# Shaping a minibinder around the flagellar chaperone FliS

A lone tryptophan sits near the C-terminal end of our target, in a helix it shares with alanine, methionine and several glutamates. The protein is the flagellar export chaperone FliS from an unclassified Fusibacter, possibly just one domain of it. Every structure here is predicted, and every outcome comes from comparing computed interfaces rather than from measurement.

Target sequence: MLNPYNYSKPAAKAVLRSPNKPLVHQATKQKSQHDAYLEQKILTASPQELTLMLYEGLIKFIKMARLFNEQGNIGKTGEHLIKAQAIVSELQSTLDMDYEISNEFDALYDFIYDKLVESNVEKNEQHMLDALVIAEEMRDTWKEAMSLL

Starting binder: MADVDIKDLSEEELEEEEEELEELEELVLQRKGGNYVAFFERLLNDDDPEKRRRRRRIVRRIGSFREALMAVDDADVEGVEELVRRRRRRRR

Predicted starting complex, target first:
């Protein structure tokens, strides 16, 4: 049978008209519902809850960068380190230096930021690990402080 | 210990975590606001003696960590991991 419509024309149209379940459609639907939930959570979060979310995100981006660096994926390593740097910049930009403790956080954020920059330039696993260990210590300390409210 | 979570994820789960993280970052960065450390002022001013003692310990923990990190020799970058490990062992 010399019918190209089995592949090129009618089959493609029929498949397009009633696609059955591409995983993409389910992922898009789940992402849309999840985006609405996440947006609500962030809009109602207290400042200290928002900070904890930022610490968790920072830690995860560093962990993902280390995973991709171990795999030799330089592009994804850099991408995740840049996102980690953005989180540190946000944390630091929100400091009110009228509070004495802000001086301590400012210095700690400088240290983490510098490690992330150096790790990205060199793709250096030890600099990534140093940044991760510091971020985890800060996250744990923040959680303890929150438990005292 | 937290490293186990990322390595144990399937590719689909890792992709989902990556998407959630990107959305969180975008939404939080757009929100801008709040003095994230201002709640420490409430902790420091609480009259409960037990809470006040624990708060002072936390504030000192932050400051001593900053001081220790600044003392690490930059020529030997491996010192940060040892510093954190040593501090965790000395806790009572």
């Amino acid at each position: 049978m010399l019918n190209p419509y089995n592949y090129s024309k009618p089959a493609a149209k029929a498949v397009l008209r009633s696609p059955n379940k591409p995983l993409v459609h389910q992922a898009t639907k789940q992402k849309s519902q999840h985006d609405a939930y996440l947006e609500q959570k962030i809009l109602t979060a207290s400042p200290q809850e928002l900070t904890l979310m930022l610490y968790e995100g920072l830690i995860k981006f560093i962990k993902m960068a280390r995973l991709f660096n171990e795999q030799g994926n330089i592009g994804k390593t850099g991408e995740h380190l840049i996102k980690a740097q953005a989180i540190v910049s946000e944390l630091q930009s929100t400091l009110d230096m009228d509070y004495e403790i802000s001086n301590e956080f400012d210095a700690l954020y400088d240290f983490i930021y510098d490690k992330l920059v150096e790790s990205n330039v060199e793709k250096n696993e030890q600099h990534m690990l140093d940044a991760l260990v510091i971020a985890e210590e800060m996250r744990d300390t923040w959680k303890e402080a929150m438990s005292l409210l | 210990m937290a490293d186990v979570d990322i390595k144990d994820l399937s590719e689909e789960e890792l992709e989902e975590e990556e998407e959630e993280l990107e959305e969180l970052e975008e939404l939080v960065l757009q929100r801008k606001g709040g003095n994230y450390v201002a709640f420490f002022e409430r902790l420091l001013n609480d009259d409960d003696p037990e809470k006040r003692r624990r708060r002072r310990r936390i504030v000192r923990r932050i400051g001593s960590f900053r001081e220790a990190l600044m003392a690490v020799d930059d020529a030997d970058v491996e010192g940060v991991e040892e510093l954190v490990r040593r501090r965790r062992r000395r806790r009572r």

The binder has 92 residues and four helices. Helix 1 lies along a target surface that includes I42, K60 and F61, helix 2 meets the tryptophan, W142, and helices 3 and 4 extend toward the target's L108 and E137. Each variant makes replacements in the binder and is compared with the parent sequence, the best design up to that point. Replacements come in pairs, so explanations are inferences.

## 1. E19A + R54Q

This variant is expected to be a weaker binder, and the parent stays. In the parent, E19 of helix 1 only grazes the target's K31, while R54 of helix 3 rests against the target's L148. The variant cannot be placed on the target with confidence, so there are no reliable new contacts to explain the loss.

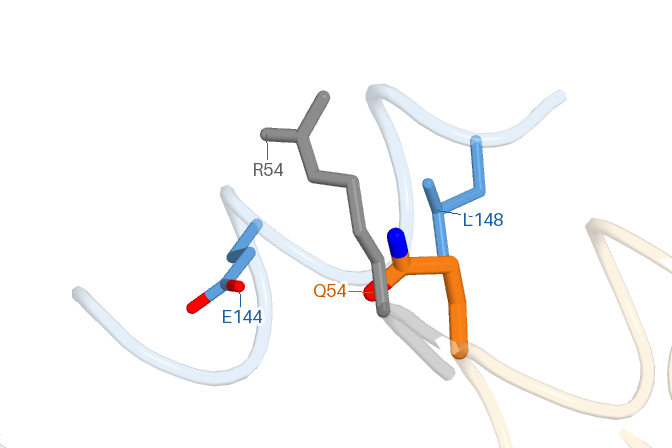
R54Q near the target's E144 and L148, with the old side chain in gray, the new one in orange and target residues in blue. Throughout, dashed lines are the polar contacts of just the one model drawn; the description keeps to bonds found in a majority of the models.

## 2. E25L + L29E

Predicted affinity rises, and both replacements are carried forward. The pair effectively moves a leucine one turn along helix 1. E25 lay against the target's F61 and K83, whereas L25 meets the target's I87, a natural partner for a nonpolar side chain. The binder's L24 also gains contact with the target's L54.

Position 29 looks less comfortable, since a leucine touching the target's E90 becomes a like charge beside it. Better hydrophobic packing may outweigh that repulsion.

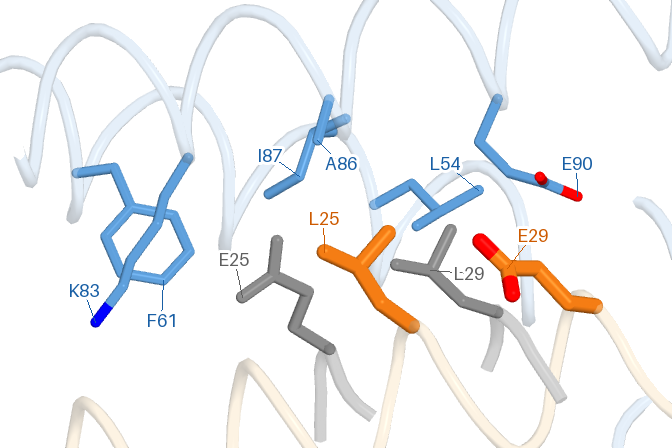
E25L + L29E with the target's F61, K83, I87 and E90.

## 3. E23L + V37I

The result is a predicted gain, making this the parent sequence. E23 sat close to the target's acidic D35 and E39. Leucine removes that charge conflict while touching the target's D35 and L38.

In helix 2, isoleucine keeps valine's contacts with the target's Y99, I101, F105 and W142, and its extra carbon brings the target's L95 within reach. Relieved repulsion and a better-filled pocket are both plausible contributors.

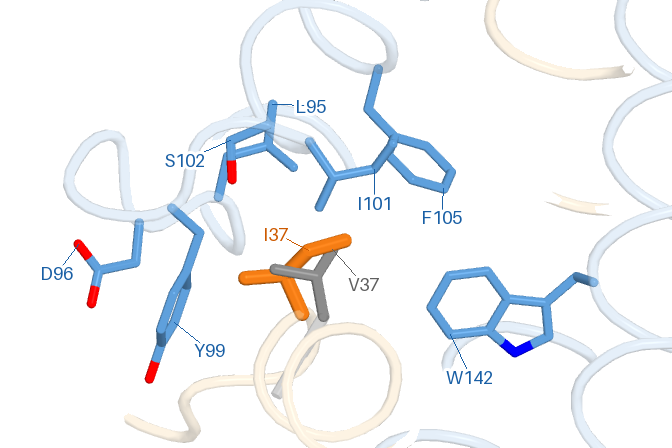
V37I among the target's L95, Y99, I101, F105 and W142.

## 4. L21I + F65L

Predicted binding is improved, and both replacements stay. Neither changes partners: position 21 still lies against the target's G57, K60 and F61, and position 65, in helix 3, against the target's L108 and E137.

Elsewhere, the binder's E18 gains contact with the target's F61, and its F40 with the target's I101. The new shapes may let the helices settle better, but the contacts offer no clear explanation.

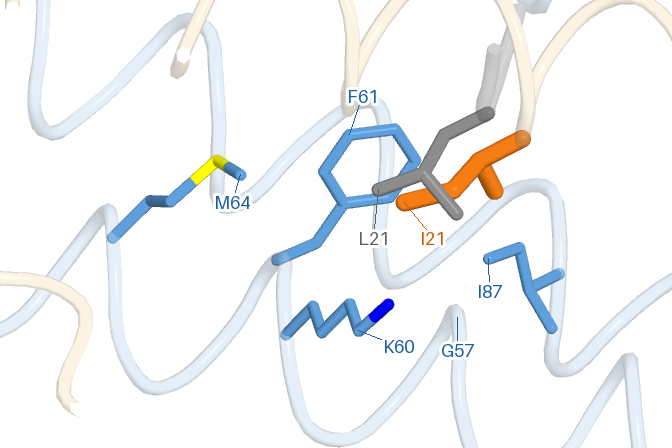
L21I beside the target's G57, K60 and F61.

## 5. Y36F + F39H

This pair is inferior by the score and is dropped. Both positions lie in helix 2. F36 keeps tyrosine's contacts with the target's P47, L50 and T94 and adds T51.

Position 39 changes far more. Phenylalanine nestled among the target's Q48, W142, A145, M146 and L149, but histidine only brushes Q48. A smaller, more polar ring probably suits this largely nonpolar pocket poorly.

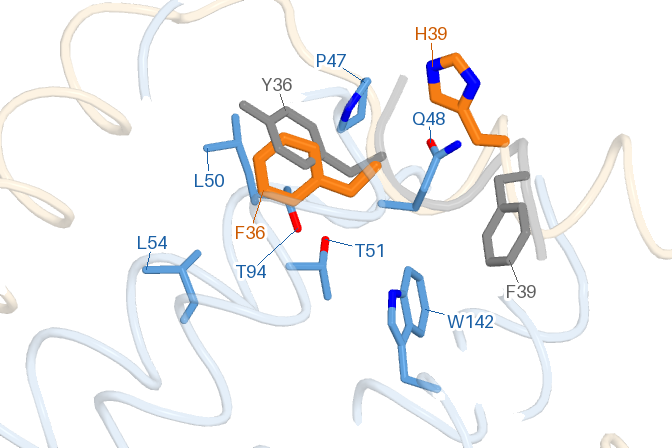
Y36F + F39H near the target's P47, Q48, T94 and W142.

## 6. F39R + I58Y

Predicted affinity falls sharply, so the parent is kept. R39 abandons the phenylalanine pocket and touches the target's P47 instead. In helix 3, I58 lay against the target's E144 and A145, while the bulkier tyrosine keeps only A145.

The binder also shifts on the target. A charge that is costly to bury and a large ring in a close-fitting spot could each contribute.

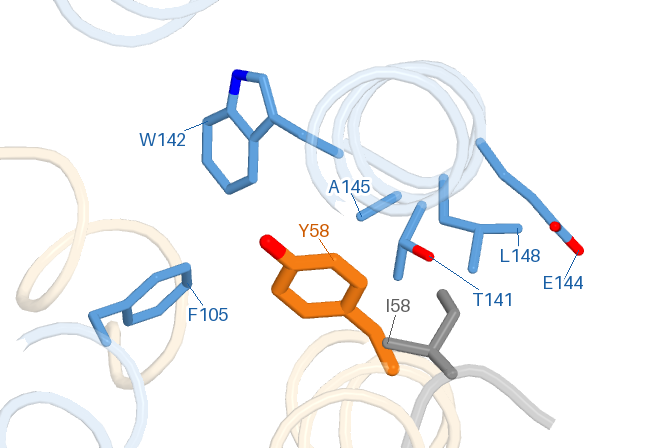
I58Y with the target's T141, E144, A145 and L148.

## 7. M1W + L25H

Predicted binding is essentially unchanged, and the variant is not adopted. The N-terminal methionine skimmed the target's E56 and K60, while tryptophan lies against the target's L38 and E56. H25 retains leucine's contacts with the target's I87 and E90, adds A86 and hydrogen-bonds to E90.

Position 25 borders both nonpolar and acidic surface, which may be why it accommodates histidine, though the two replacements could also offset each other.

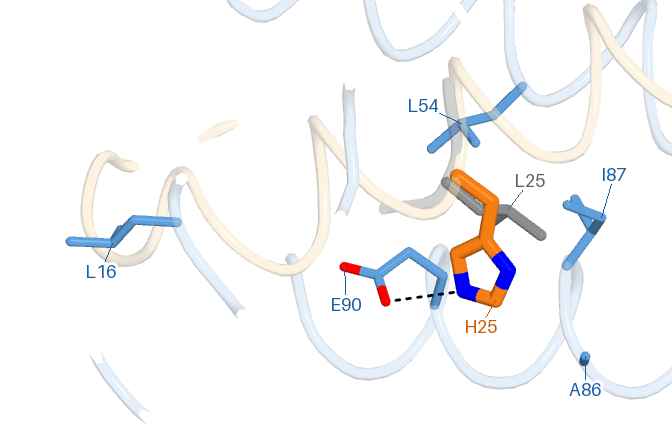
L25H next to the target's A86, I87 and E90.

## 8. L14E + E26D

Here the outcome is a predicted loss, and the parent stands. L14, in helix 1, gives up its contact with the target's M64, and the glutamate forms a salt bridge with the target's K76. Position 26 goes from a faint touch on the target's L16 to no stable contact.

The binder's E18 also loses packing with the target's M64 and H80. An exposed salt bridge competes with water and may not repay the lost packing.

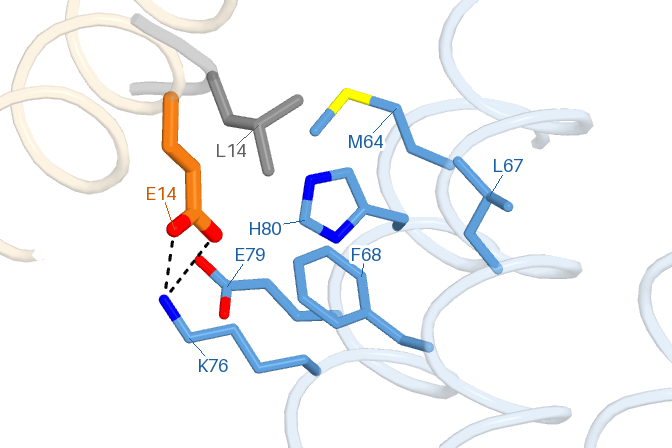
L14E with the target's M64, K76 and H80.

## 9. N35H + R88V

This variant is expected to be a stronger binder and becomes the parent sequence. In the loop before helix 2, N35 hydrogen-bonded to the target's Y99, whereas histidine rests on the target's D96. In helix 4, R88 loses salt bridges to the target's E137 and D140, leaving a valine that hardly reaches E137.

Those changes alone would not suggest a gain. However, new hydrogen bonds involving the backbone link the binder's Y36 to the target's T94 and the binder's E81 to the target's D130, hinting at a closer overall fit.

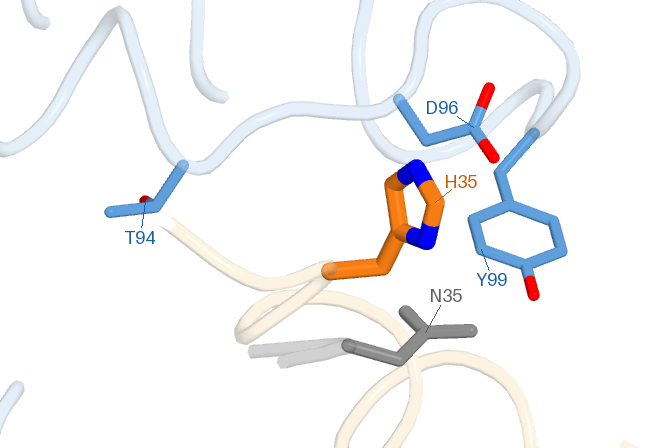
N35H beside the target's T94, D96 and Y99.

## 10. E17D + F39Y

Predicted binding is reduced, and neither replacement is kept. D17, in helix 1, preserves glutamate's salt bridge to the target's K60. Y39 still touches the target's Q48 and L149 but loses W142, A145 and M146.

Tyrosine adds only a hydroxyl, yet that group needs room and a hydrogen-bonding partner. As with histidine and arginine, a more polar residue here loses contact with the pocket's core, making it the likelier cause.

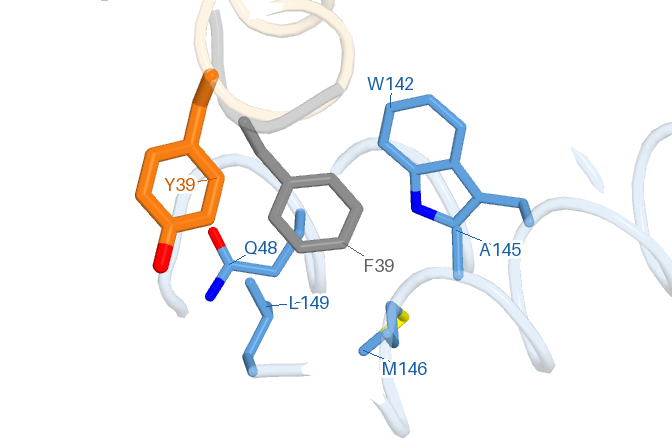
F39Y with the target's Q48, W142, A145, M146 and L149.

## 11. I21L + A38L

The variant is inferior by the score, leaving the parent in place. Restoring leucine at 21 keeps the same target neighbors, G57, K60 and F61. In helix 2, L38 touches the target's Y99 just as alanine did, gaining no partner for its bulk.

The contact between the binder's E18 and the target's F61, which arrived with I21, disappears. That hints at a preference for isoleucine, but A38L prevents a clean test.

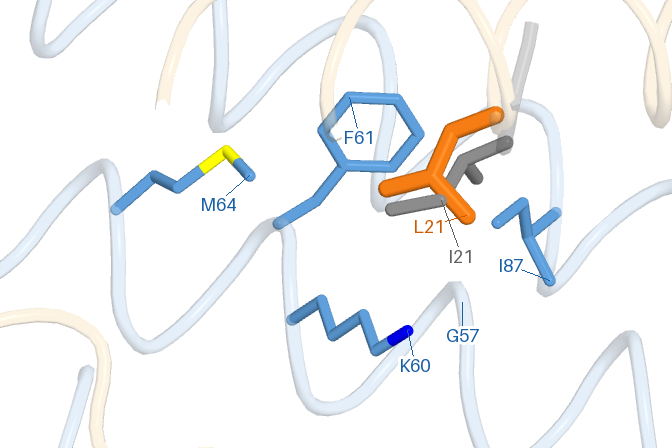
I21L against the target's G57, K60 and F61.

## 12. I6H + L44Y

A large predicted loss rules this pair out. I6, in the N-terminal loop, lay against the target's K63, M64 and L67, and histidine exchanges L67 for K60. At position 44 in helix 2, leucine touched the target's I101, while tyrosine finds no lasting partner.

Each replacement gives up an aliphatic contact, and the backbone hydrogen bond from the binder's Y36 to the target's T94 also goes. Poorer packing at two separate sites may explain the size of the drop.

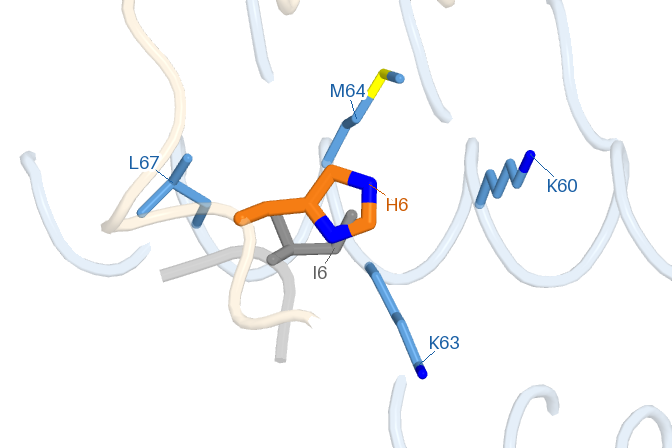
I6H near the target's K60, K63, M64 and L67.

## 13. I62S + L65H

This variant is expected to be a much weaker binder and is discarded. I62 sat against the target's E104, L108 and T141, and L65 against the target's L108 and E137. Neither polar substitute holds a stable contact, and the binder shifts position.

These residues lie a turn apart on helix 3 and together cover the target's L108. Removing both probably strips that helix of its hydrophobic footing.

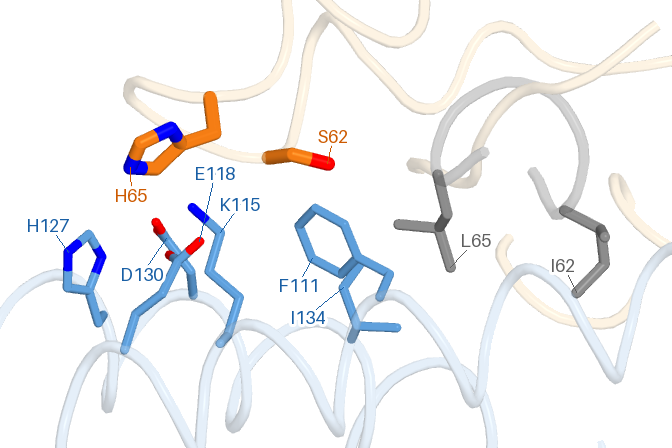
I62S + L65H, with the old binder laid onto the new pose, near the target's F111, D130 and I134.

## 14. K7M + Y36H

Predicted affinity falls, so the parent remains. In the N-terminal loop, M7 trades lysine's salt bridge with the target's E70 for contact with the target's L67.

H36 leaves the target's P47 and L50 for T51, L95 and W142. It hydrogen-bonds to the target's T94, but tyrosine's backbone-to-backbone link is gone, and the binder's I37 loses the target's W142. Either the missing salt bridge or this rearrangement could be responsible.

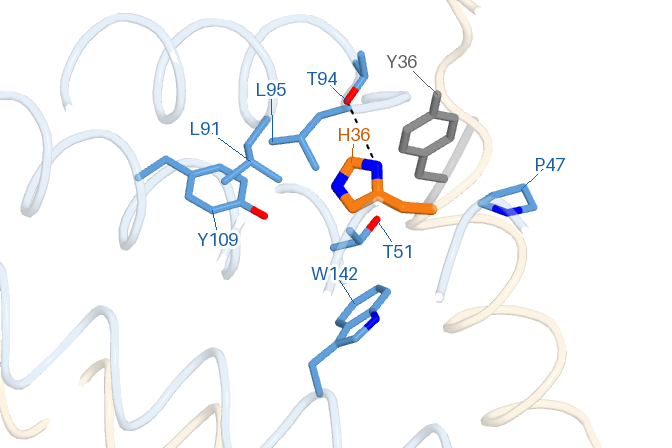
Y36H among the target's P47, T51, T94, L95 and W142.

## 15. R31Y + R55I

Predicted binding stays about level, and the parent is retained. R31, in helix 1, hydrogen-bonded to the backbone of the target's I42 and touched its L50, whereas tyrosine only grazes the target's L43. In helix 3, I55 turns arginine's marginal contact with the target's L148 into a firmer one. The added nonpolar packing may balance the lost hydrogen bond.

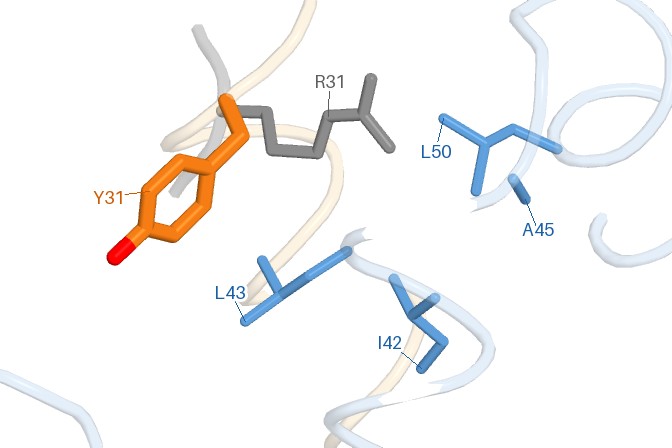
R31Y with the target's I42, L43, A45 and L50.

## The resulting design

The best design is variant 9, which carries L21I + E23L + E25L + L29E + N35H + V37I + F65L + R88V. It is expected to be a much stronger binder than the starting sequence, and its interface is predicted with confidence.

Final binder: MADVDIKDLSEEELEEEEEEIELLLELVEQRKGGHYIAFFERLLNDDDPEKRRRRRRIVRRIGSLREALMAVDDADVEGVEELVRRRVRRRR

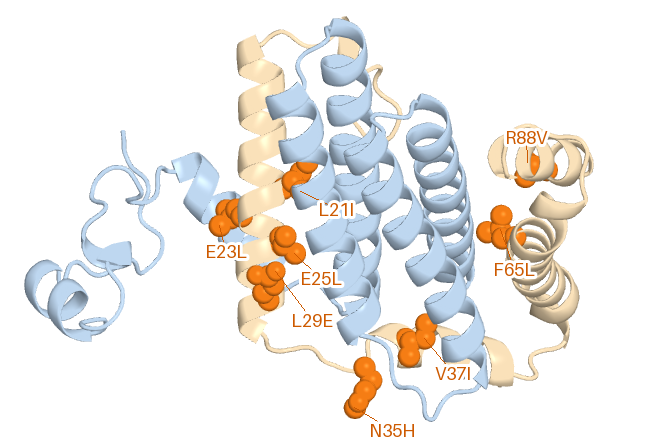
The final complex, with the target in pale blue, the binder in pale orange and side chains that differ from the start as orange spheres.

## What FliS wants from a binder

The predictions favor a nonpolar cluster around the target's W142, supplied by the binder's I37, F39 and F40. Phenylalanine at 39 has the most consistent support, as every variant with a more polar residue there fares worse. Beside it, the binder's Y36 contributes a ring and a backbone hydrogen bond.

Aliphatic side chains are favored along the flanks: the binder's I6 and L14 at the target's M64, I21 at the target's F61, L44 at the target's I101, I58 at the target's A145, and I62 and L65 over the target's L108. The binder's L23 avoids a charge conflict, while position 25 appears to accept leucine or histidine.

The best design also keeps salt bridges, including the binder's K7 to the target's E70 and its E17 to the target's K60. Even so, the predictions argue against trading nonpolar contact for a salt bridge, putting polar groups into the hydrophobic patches, or adding bulk that finds no new partner.